Computed effects of sequence replacements in a minibinder against a BFN domain-containing protein

Trp22 was the most distinctive residue of the target site: a broad aromatic side chain on a strand, open to a partner. Around it lay a mixed surface. The target strand from Val6 to Thr12 offered an exposed edge and the charged side chain of Arg9, Lys15 and Arg16 added positive charge in a nearby loop, and the chain end from Ala129 to Pro133 formed a mostly nonpolar border. The target was a BFN domain-containing protein from Planctomycetota, and the binder was a 91-residue minibinder. All structures here were computed, and every ranking reflects how a structure prediction model scored the interface of each variant; nothing was measured.

Target sequence: MMIEMVLSRIVTSDKRETQLIWLKEREGERSFAILIGPCEARAIEYHIKKFPTPRPLTHDLLASVITELNCQLERIEITELKNGIYFARLIIRQDGEVVEVDSRPSDAIALALRHNSPIFCAEKVIEEAAQFP

Starting binder sequence: MLSEEKIEKIRKAAEKYKDFGELYKKYLNYFIRILEKFDDDFDYKVLDVVPPPKGPYQADLFAEVLEAAIEEGIKASEVIEILKELLEEEQ

A model of the two together, with the target as the first chain:
């Protein structure tokens, strides 16, 4: 049902609104692209490049909030593709309890990279995305 | 107006997976749909995050087409037309 994915590639622009990430199966051949906005694309790119910033970006702040509240971002899950819109959730563990937080995949991935948390995708989403980006 | 030399560079980038038959046609369709959502002027950069898998990989073929278009100054709408011509040749 849930398949582990990795972020394999990002396509960015300093000038354009539409940007793109590629996810691929960690242990398989299926892949798909998600169109994302510039803010989350920058958050992802800067983390990958380890580009220093004088103040935390929004996603740096969000990752810190999770840590400072003594929570663990256990994983993120991309759960649904509906009318061209991808849905994700953060699976956060707090004192043995699971808290699920709704998220865009782009934000979830930006946080997962910062926390070194695994990325999962429902197999149904992989199949649908491969047909219709 | 695109020169034949520029068109051929895009064609060669896309045709690297031509021998994979139906998978090749599937990738061309997928790329066209992605490019239809892009801004027409290509000023994009590609960053590899993990090593590519062995065998055909959509993201690699897409990146090669995109990078060729950027190098030659070819617009997204023009790349789309070239990919559509390649699809017609496979029917």
């Amino acid at each position: 049902m849930m398949i582990e994915m990795v972020l394999s590639r990002i396509v960015t622009s300093d000038k354009r609104e539409t940007q793109l990430i590629w996810l691929k199966e960690r242990e398989g051949e299926r892949s798909f692209a998600i169109l994302i906005g510039p803010c989350e694309a920058r958050a992802i790119e800067y983390h990958i490049k380890k580009f220093p910033t004088p103040r935390p970006l929004t996603h740096d702040l969000l990752a810190s909030v999770i840590t400072e509240l003594n929570c663990q971002l256990e994983r993120i899950e991309i759960t649904e593709l509906k009318n061209g819109i991808y849905f994700a959730r953060l699976i956060i563990r707090q004192d043995g309890e699971v808290v699920e937080v709704d998220s865009r995949p782009s934000d979830a991935i930006a946080l997962a990279l910062r926390h070194n948390s695994p990325i999962f995708c429902a197999e149904k989403v992989i199949e649908e995305a491969a047909q219709f980006p | 107006m695109l020169s034949e030399e520029k068109i051929e560079k895009i064609r060669k980038a896309a045709e690297k997976y031509k021998d994979f038959g139906e998978l090749y046609k599937k990738y061309l369709n997928y790329f066209i749909r992605i490019l239809e959502k892009f801004d027409d002027d290509f000023d994009y950069k590609v960053l590899d995050v993990v090593p590519p898998p062995k065998g055909p990989y959509q993201a690699d073929l897409f990146a090669e087409v995109l990078e060729a278009a950027i190098e030659e100054g070819i617009k997204a709408s023009e790349v789309i037309e070239i990919l559509k011509e390649l699809l017609e040749e496979e029917q």

The starting binder approached this surface with two helices, joined by a loop and a short strand. Tyr30, Arg33, Ile34 and Lys37 on its second helix faced Trp22 and the target's chain end. Lys45 and Leu47 on its strand paired through their backbones with target residues Thr12 and Ile10. Gln58, Ala59, Asp60 and Phe62 on its third helix lay near Trp22 and Arg9. In each round below, the parent sequence is the best-ranked design up to that point, and a replacement was carried forward only if it was predicted to improve on that parent.

Round 1. The replacement was tyrosine 57 to tryptophan, in the loop before the binder's third helix. On predicted binding, the advantage went to the parent sequence, which was kept. Tyr57 had hydrogen-bonded to the target's Ser8 and rested against Lys24 and Ser31. Trp57 kept only the Lys24 contact, although the binder's Val50 gained one with Val6. A likely reason is that tryptophan, though aromatic, lacks the hydroxyl that tyrosine offers to a polar neighbor such as Ser8.

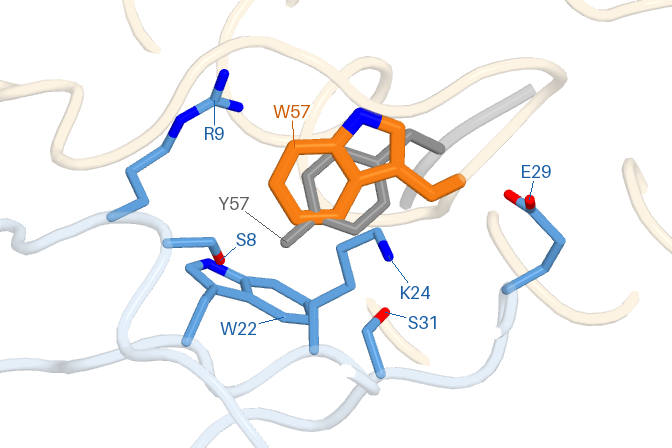
Close-up of tyrosine 57 to tryptophan, with the old side chain in gray, the new one in orange and target residues including Ser8, Lys24 and Ser31 in blue. Only one of the repeated predictions is pictured each time, with dashes for its possible hydrogen bonds; some don't hold up in repeat predictions, and the text doesn't count them.

Round 2. Two replacements were made together: tyrosine 57 to histidine and glutamine 58 to glutamate, the latter at the start of the third helix. Predicted binding was worse than that of the parent sequence, which stayed in place. His57 exchanged the Ser8 hydrogen bond for one with the target's Ser31 and no longer reached Lys24. Glu58 still lay against Trp22, as Gln58 had. Away from the edits, Tyr30 lost its contact with Ala130 and Arg33 its contact with Phe132. The lost Ser8 and Lys24 contacts may have contributed, but the two replacements were not separated.

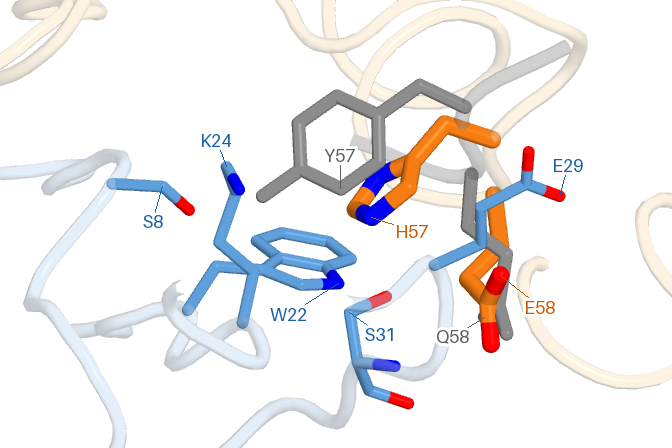
Close-up of tyrosine 57 to histidine and glutamine 58 to glutamate, with target residues including Ser8, Trp22, Lys24 and Ser31.

Round 3. The replacement was phenylalanine 38 to methionine, in the loop after the second helix. The variant was predicted to bind the target better, and it became the new parent sequence. Phe38 had touched the target's Val11, Thr18 and Leu20, whereas Met38 made only a slight contact with Thr18. Nearby, Lys37 lost a backbone hydrogen bond to Thr18 and Arg33 lost Phe132, while Asp41 gained contact with Arg16 and Tyr44 with Thr12. The contacts at position 38 therefore do not explain the gain. Methionine is also nonpolar but more flexible than phenylalanine, which may have suited this loop.

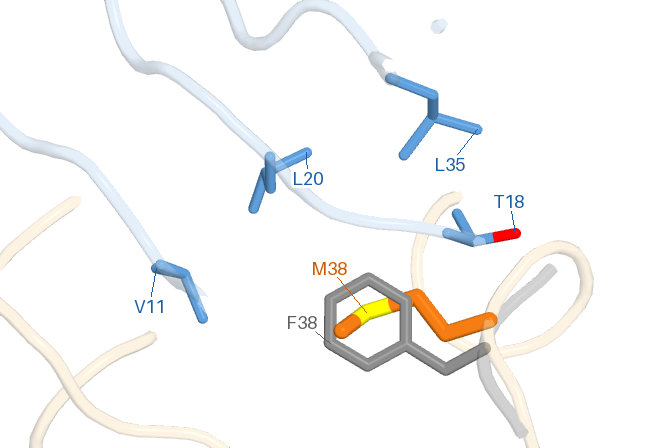
Close-up of phenylalanine 38 to methionine, with target residues Val11, Thr18, Leu20 and Leu35.

Round 4. The replacement was leucine 47 to isoleucine, on the binder's strand. The model expected it to leave the interface about as strong as before, so the parent sequence was retained. Both residues kept the backbone pairing with the target's Ile10. Leu47 had touched the side chains of Ile10, Ile48 and Lys49; Ile47 touched Glu45 and Lys49 instead. The tie is plausible because the two side chains are equally large and equally nonpolar, differing only in where they branch.

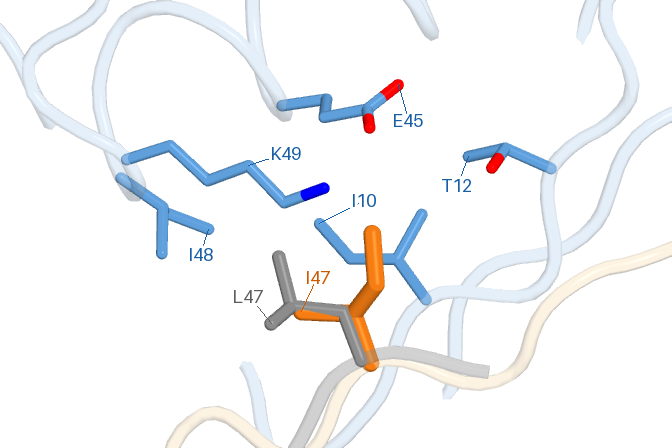
Close-up of leucine 47 to isoleucine, with target residues Ile10, Thr12, Glu45, Ile48 and Lys49.

Round 5. Two replacements were combined: aspartate 43 to glutamate, in the loop before the strand, and glutamine 58 to valine. On predicted binding, the parent sequence again had the advantage and was kept. Glu43 held the salt bridge with the target's Arg16 and added one with Lys15, while its hydrogen bond to Ser13 now came from the backbone rather than the side chain. Val58 still touched Trp22 but lost both of Gln58's hydrogen bonds to Ser31. Valine's side chain cannot hydrogen-bond, which probably counted against the pair, though the share of each replacement is unknown.

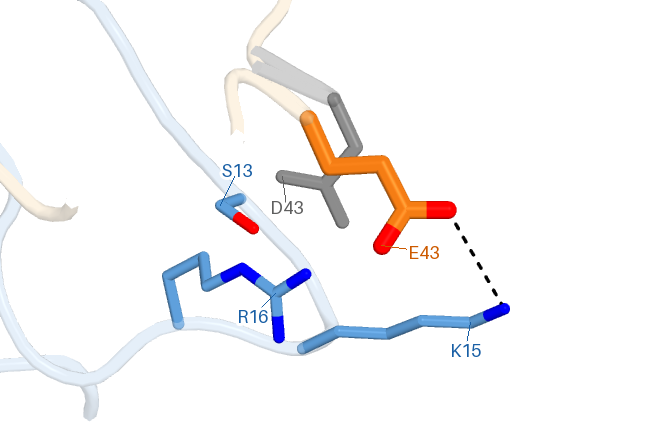
Close-up of aspartate 43 to glutamate, with target residues Ser13, Lys15 and Arg16.

Round 6. The replacement was tyrosine 30 to leucine, on the second helix. Predicted binding was far worse than that of the parent sequence, which was left unchanged. Tyr30 had lain against the target's Trp22, Ala130 and Pro133, and its side chain had hydrogen-bonded to the backbone of Ala33. Leu30 kept no more than a light touch on Ala129. Leucine is smaller and has neither an aromatic ring nor a polar group, so it probably could not replace either kind of contact.

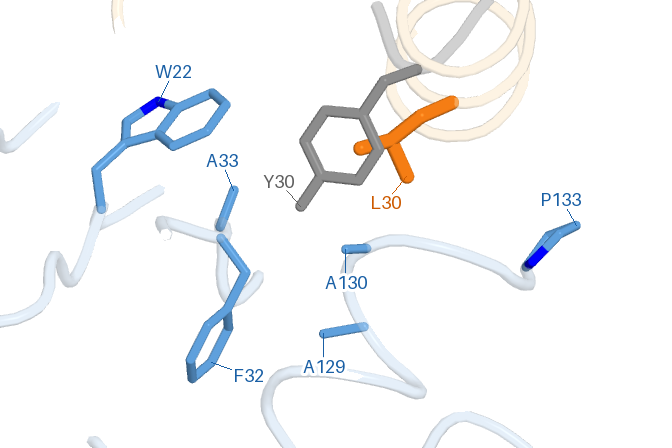
Close-up of tyrosine 30 to leucine, with target residues including Trp22, Ala33, Ala130 and Pro133.

Round 7. The replacement was alanine 59 to glycine, on the third helix. The variant was predicted to bind the target worse, and the parent sequence was kept. The backbone hydrogen bond from position 59 to the target's Arg9 survived, but the side-chain contacts with Arg9 and Trp22 disappeared. Gln58 also lost its hydrogen bonds to Ser31, while Ala63 and Leu66 gained contacts with Arg9 and Val11. Glycine has no methyl group to set against Trp22, which may account for at least part of the drop.

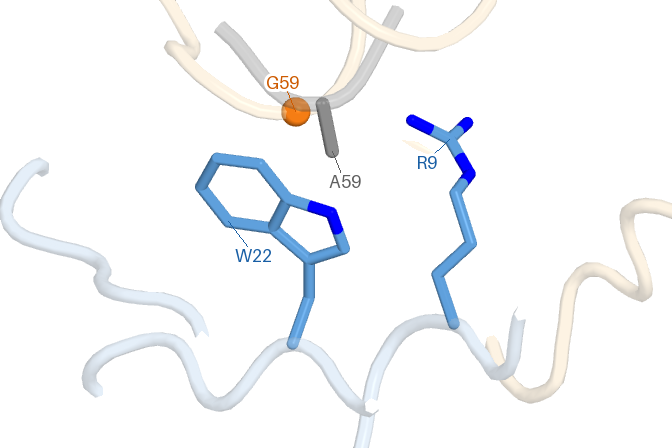
Close-up of alanine 59 to glycine, with target residues Arg9 and Trp22.

Round 8. The replacement was aspartate 60 to tyrosine, also on the third helix. The model predicted a much weaker interface with the target, so the parent sequence stood. Asp60 had formed a salt bridge with the target's Arg9. Tyr60 settled into no lasting contact with the target, and Gln58 lost a hydrogen bond to Ser31. The likeliest reason is the loss of the negative charge that had faced Arg9.

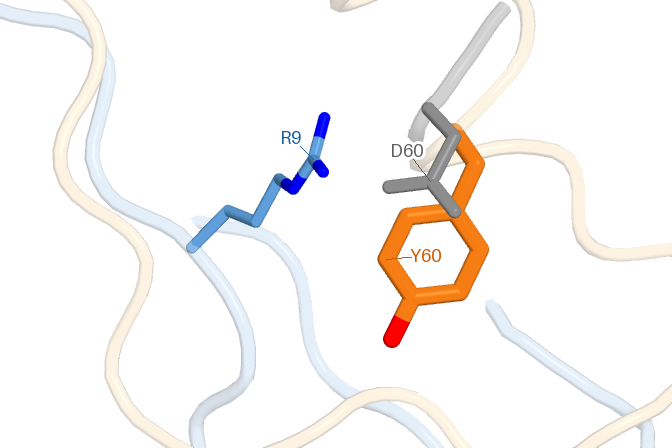
Close-up of aspartate 60 to tyrosine, with target residue Arg9.

Round 9. The replacement was lysine 45 to glutamine, on the binder's strand. On predicted binding, the advantage went to the variant, which became the new parent sequence and already carried Met38. The backbone pairing with the target's Thr12 was unchanged. Lys45 had formed a salt bridge with Asp14 but had also sat close to the positively charged Lys49. Neutral Gln45 gave up the salt bridge and removed that repulsion, and the second effect may have outweighed the first.

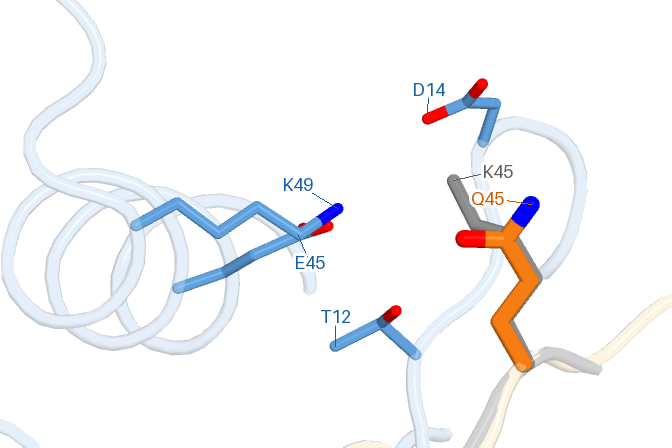
Close-up of lysine 45 to glutamine, with target residues Thr12, Asp14, Glu45 and Lys49.

Round 10. The replacement was lysine 26 to histidine, on the second helix near the target's chain end. Predicted binding was worse than that of the parent sequence, which remained in place. Lys26 had made no lasting contact with the target, whereas the side chain of His26 hydrogen-bonded to the backbone of Ala130. Tyr30 also gained a hydrogen bond, to the backbone of Ala129, while Phe62 lost its contact with Val11. The contacts do not explain why a variant with added hydrogen bonds ranked lower.

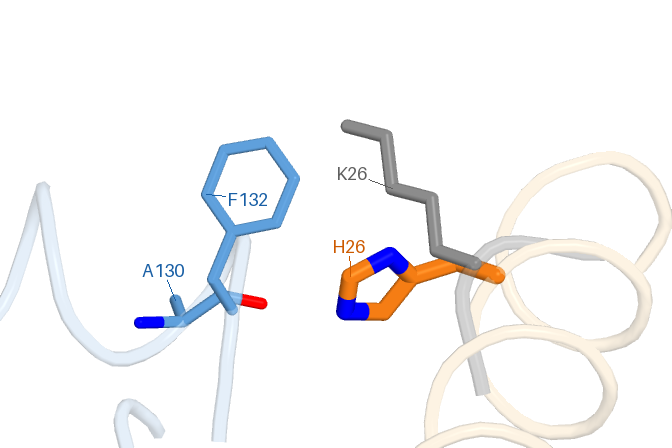
Close-up of lysine 26 to histidine, with target residues Ala130 and Phe132.

Round 11. Two replacements were made together: tyrosine 27 to valine, on the second helix, and aspartate 43 to glutamate. The variant was predicted to bind the target far worse, and the parent sequence was kept. Tyr27 had made no lasting contact with the target. Asp43 had formed a salt bridge with Arg16, hydrogen-bonded to Ser13 and touched Lys15. In the variant, neither new side chain could be placed reliably, so the contacts cannot explain the large loss or assign it to one replacement.

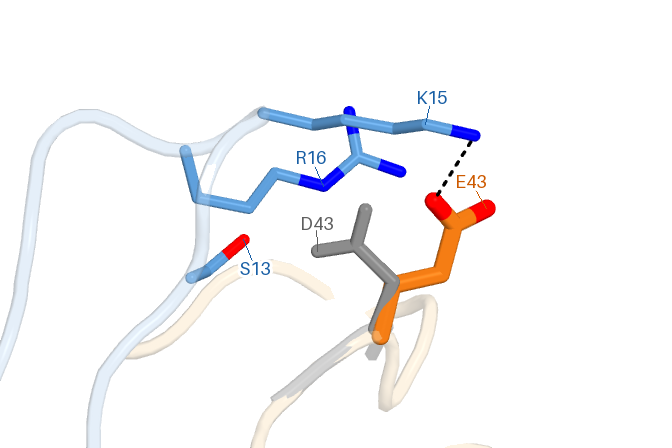
Close-up of aspartate 43 to glutamate, with target residues Ser13, Lys15 and Arg16.

Round 12. Two neighboring replacements were combined on the third helix: glutamine 58 to isoleucine and alanine 59 to methionine. The model predicted a much weaker interface with the target, and the parent sequence was retained. Ile58 lost the Trp22 contact and both hydrogen bonds to Ser31. Met59 kept the backbone hydrogen bond to Arg9 and the contact with Trp22, and added one with Ser31. Farther away, Tyr57 lost its hydrogen bond to Ser8 and Asp39 its hydrogen bond to the backbone of Glu17. The loss of glutamine's polar group probably hurt, but the effect of Met59 was not isolated.

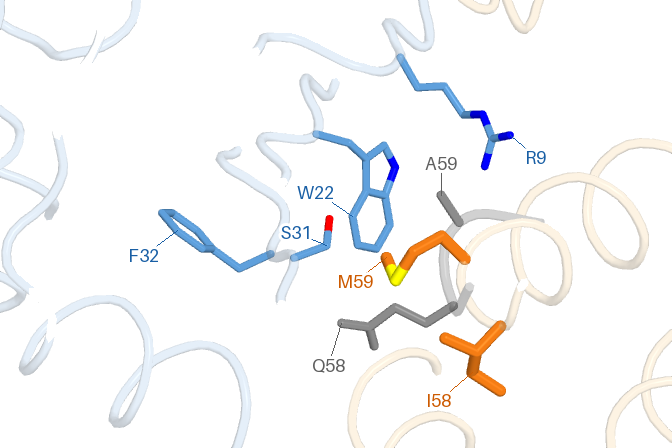
Close-up of alanine 59 to methionine and glutamine 58 to isoleucine, with target residues Arg9, Trp22, Ser31 and Phe32.

Round 13. Two replacements were made together: isoleucine 34 to leucine, on the second helix, and valine 50 to alanine, in the loop after the strand. On predicted binding, the advantage went to the variant, which became the new parent sequence. Ile34 had touched only the target's Trp22, whereas Leu34 reached Leu20, Trp22, Ala33, Leu35 and Pro133. Ala50 kept the backbone pairing with Ser8 but lost the side-chain contact there. The wider nonpolar contact of Leu34 is a plausible source of the gain, although the pair was never split.

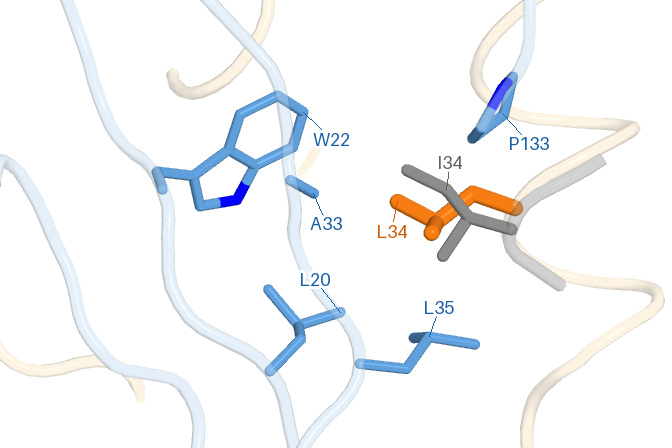
Close-up of isoleucine 34 to leucine, with target residues Leu20, Trp22, Ala33, Leu35 and Pro133.

Round 14. The replacement was aspartate 60 to serine. Predicted binding was far worse than that of the parent sequence, which was kept. Ser60 only grazed the target's Arg9, and the salt bridge was gone. Asp43 also lost its salt bridge with Arg16, and Asp39 its hydrogen bond to the backbone of Glu17. Serine is polar but uncharged, so, as with Tyr60, the missing negative charge is the likely reason.

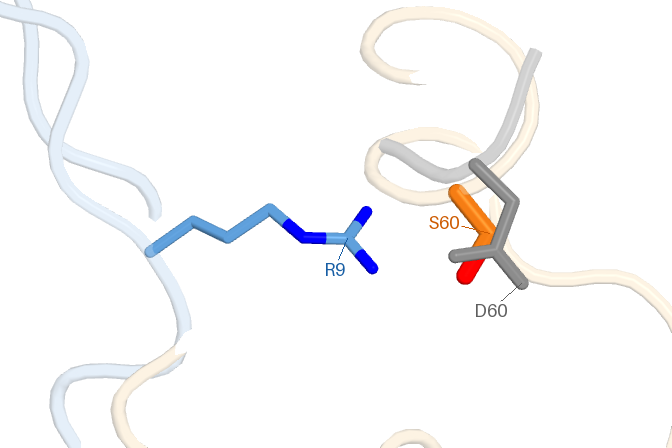
Close-up of aspartate 60 to serine, with target residue Arg9.

Round 15. Two replacements were made together on the strand: glutamine 45 to lysine, which restored the starting residue, and leucine 47 to isoleucine. The variant was predicted to bind the target about as well as the parent sequence, which was retained. Lys45 formed a salt bridge with the target's Glu45 but again sat near Lys49. Ile47 kept its backbone pairing with Ile10 and exchanged contact with Ile48 for contact with Glu45. Attraction to Glu45 and repulsion from Lys49 may have roughly cancelled. The tie also leaves the preference for glutamine at position 45 less certain.

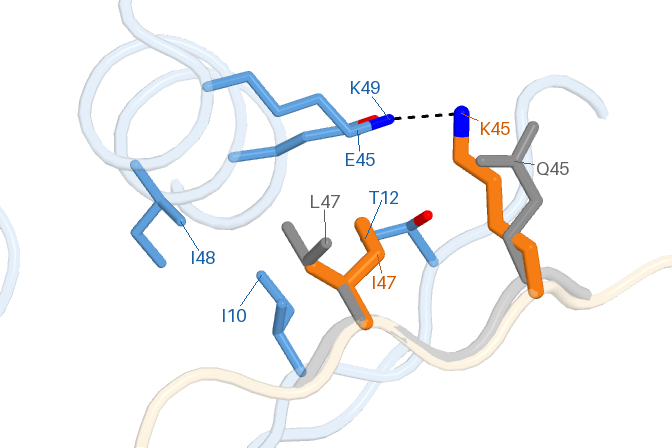
Close-up of leucine 47 to isoleucine and glutamine 45 to lysine, with target residues Ile10, Thr12, Glu45, Ile48 and Lys49.

Round 16. The replacement was lysine 26 to leucine. The model predicted a weaker interface with the target, so the parent sequence was kept. Lys26 had made only a faint contact with the target's Ala130, and Leu26 made none that lasted. So small a change in contact does not account for the result. Leu26 and His26 both lack lysine's long, charged side chain, which may matter here in a way the contacts do not show.

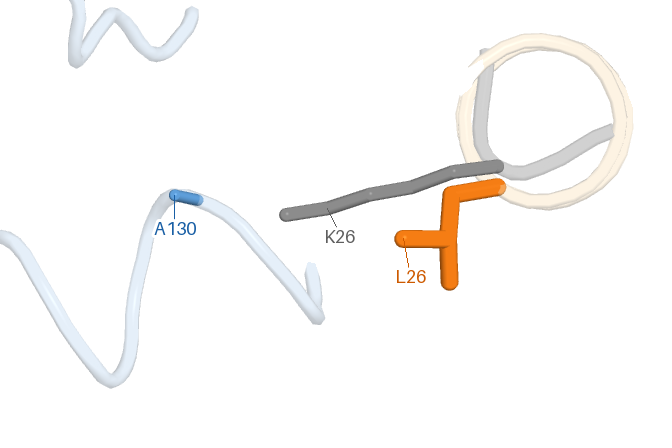
Close-up of lysine 26 to leucine, with target residue Ala130.

Round 17. The replacement was alanine 59 to glycine, now made in the parent sequence carrying Leu34, Met38, Gln45 and Ala50. On predicted binding, the parent sequence had the advantage and was kept. Gly59 preserved the backbone hydrogen bond to the target's Arg9 but lost the contact with Trp22. Contacts shifted in the loop as well: Asp43 gained a salt bridge with Lys15, while Asp39 lost its hydrogen bond to the backbone of Glu17. The missing methyl group is again the simplest explanation.

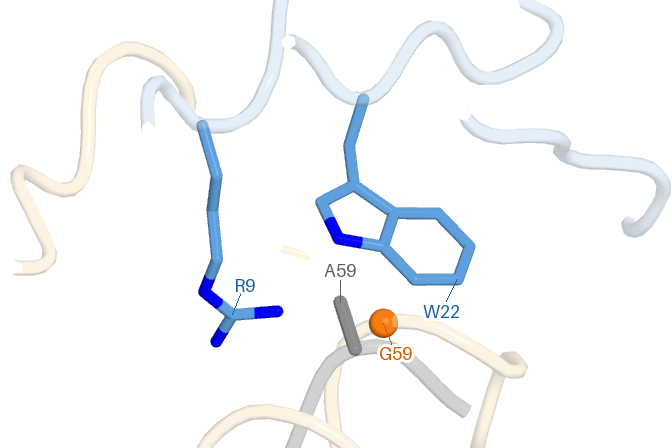
Close-up of alanine 59 to glycine, with target residues Arg9 and Trp22.

The best design overall was therefore the parent sequence from round 13, which differed from the starting binder by isoleucine 34 to leucine, phenylalanine 38 to methionine, lysine 45 to glutamine and valine 50 to alanine. It was predicted to bind far better than the starting design, and its modelled interface was confident.

Best binder sequence: MLSEEKIEKIRKAAEKYKDFGELYKKYLNYFIRLLEKMDDDFDYQVLDVAPPPKGPYQADLFAEVLEAAIEEGIKASEVIEILKELLEEEQ

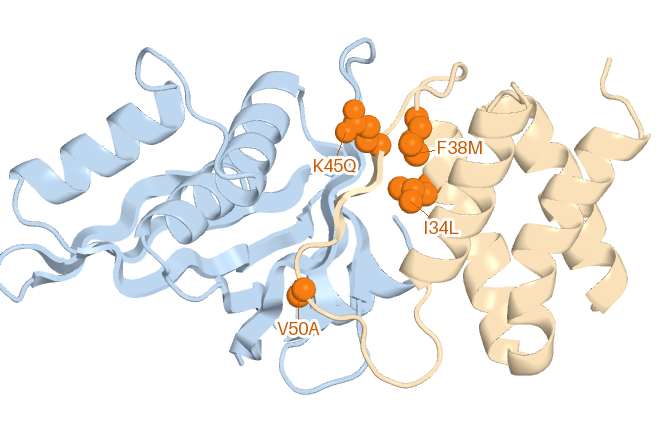
The whole complex, with the target in pale blue, the binder in pale orange and the side chains that differ from the starting design as orange spheres.

What the predictions favored for this target was a binder that covered Trp22 from two helices and answered Arg9 with a negative charge. Position 30 favored tyrosine, whose ring and polar group both found partners; leucine there was costly. Position 60 favored aspartate opposite Arg9, and both uncharged substitutes brought large losses. Position 59 favored alanine, small but not bare: glycine ranked lower in two different parent sequences, while methionine was tried only beside a second replacement.

Tyrosine was favored at position 57, where it reached Ser8, Lys24 and Ser31. Tryptophan alone ranked lower, and histidine did so in a pair. Glutamine was favored at position 58, where it could touch Trp22 and hydrogen-bond to Ser31. Glutamate, valine and isoleucine all appeared in lower-ranked variants, but always with another replacement. Lysine was favored at position 26 for reasons the contacts do not reveal.

Near the nonpolar patch around Leu20, methionine was favored over phenylalanine at position 38. Leucine at position 34 and alanine at position 50 were favored as a pair, so neither can be credited alone. On the strand, leucine and isoleucine were interchangeable at position 47. Glutamine was favored over lysine at position 45 in one direct comparison, but the later tie keeps that preference tentative. The roles of Tyr27 and Asp43 remain unresolved, since neither was changed alone.

The predictions advised against removing the charge facing Arg9, trimming the side chains that cover Trp22, or giving up the polar groups near Ser8 and Ser31. They also showed that added contacts are an imperfect guide: Met38 ranked higher with fewer contacts of its own, and His26 ranked lower despite a new hydrogen bond.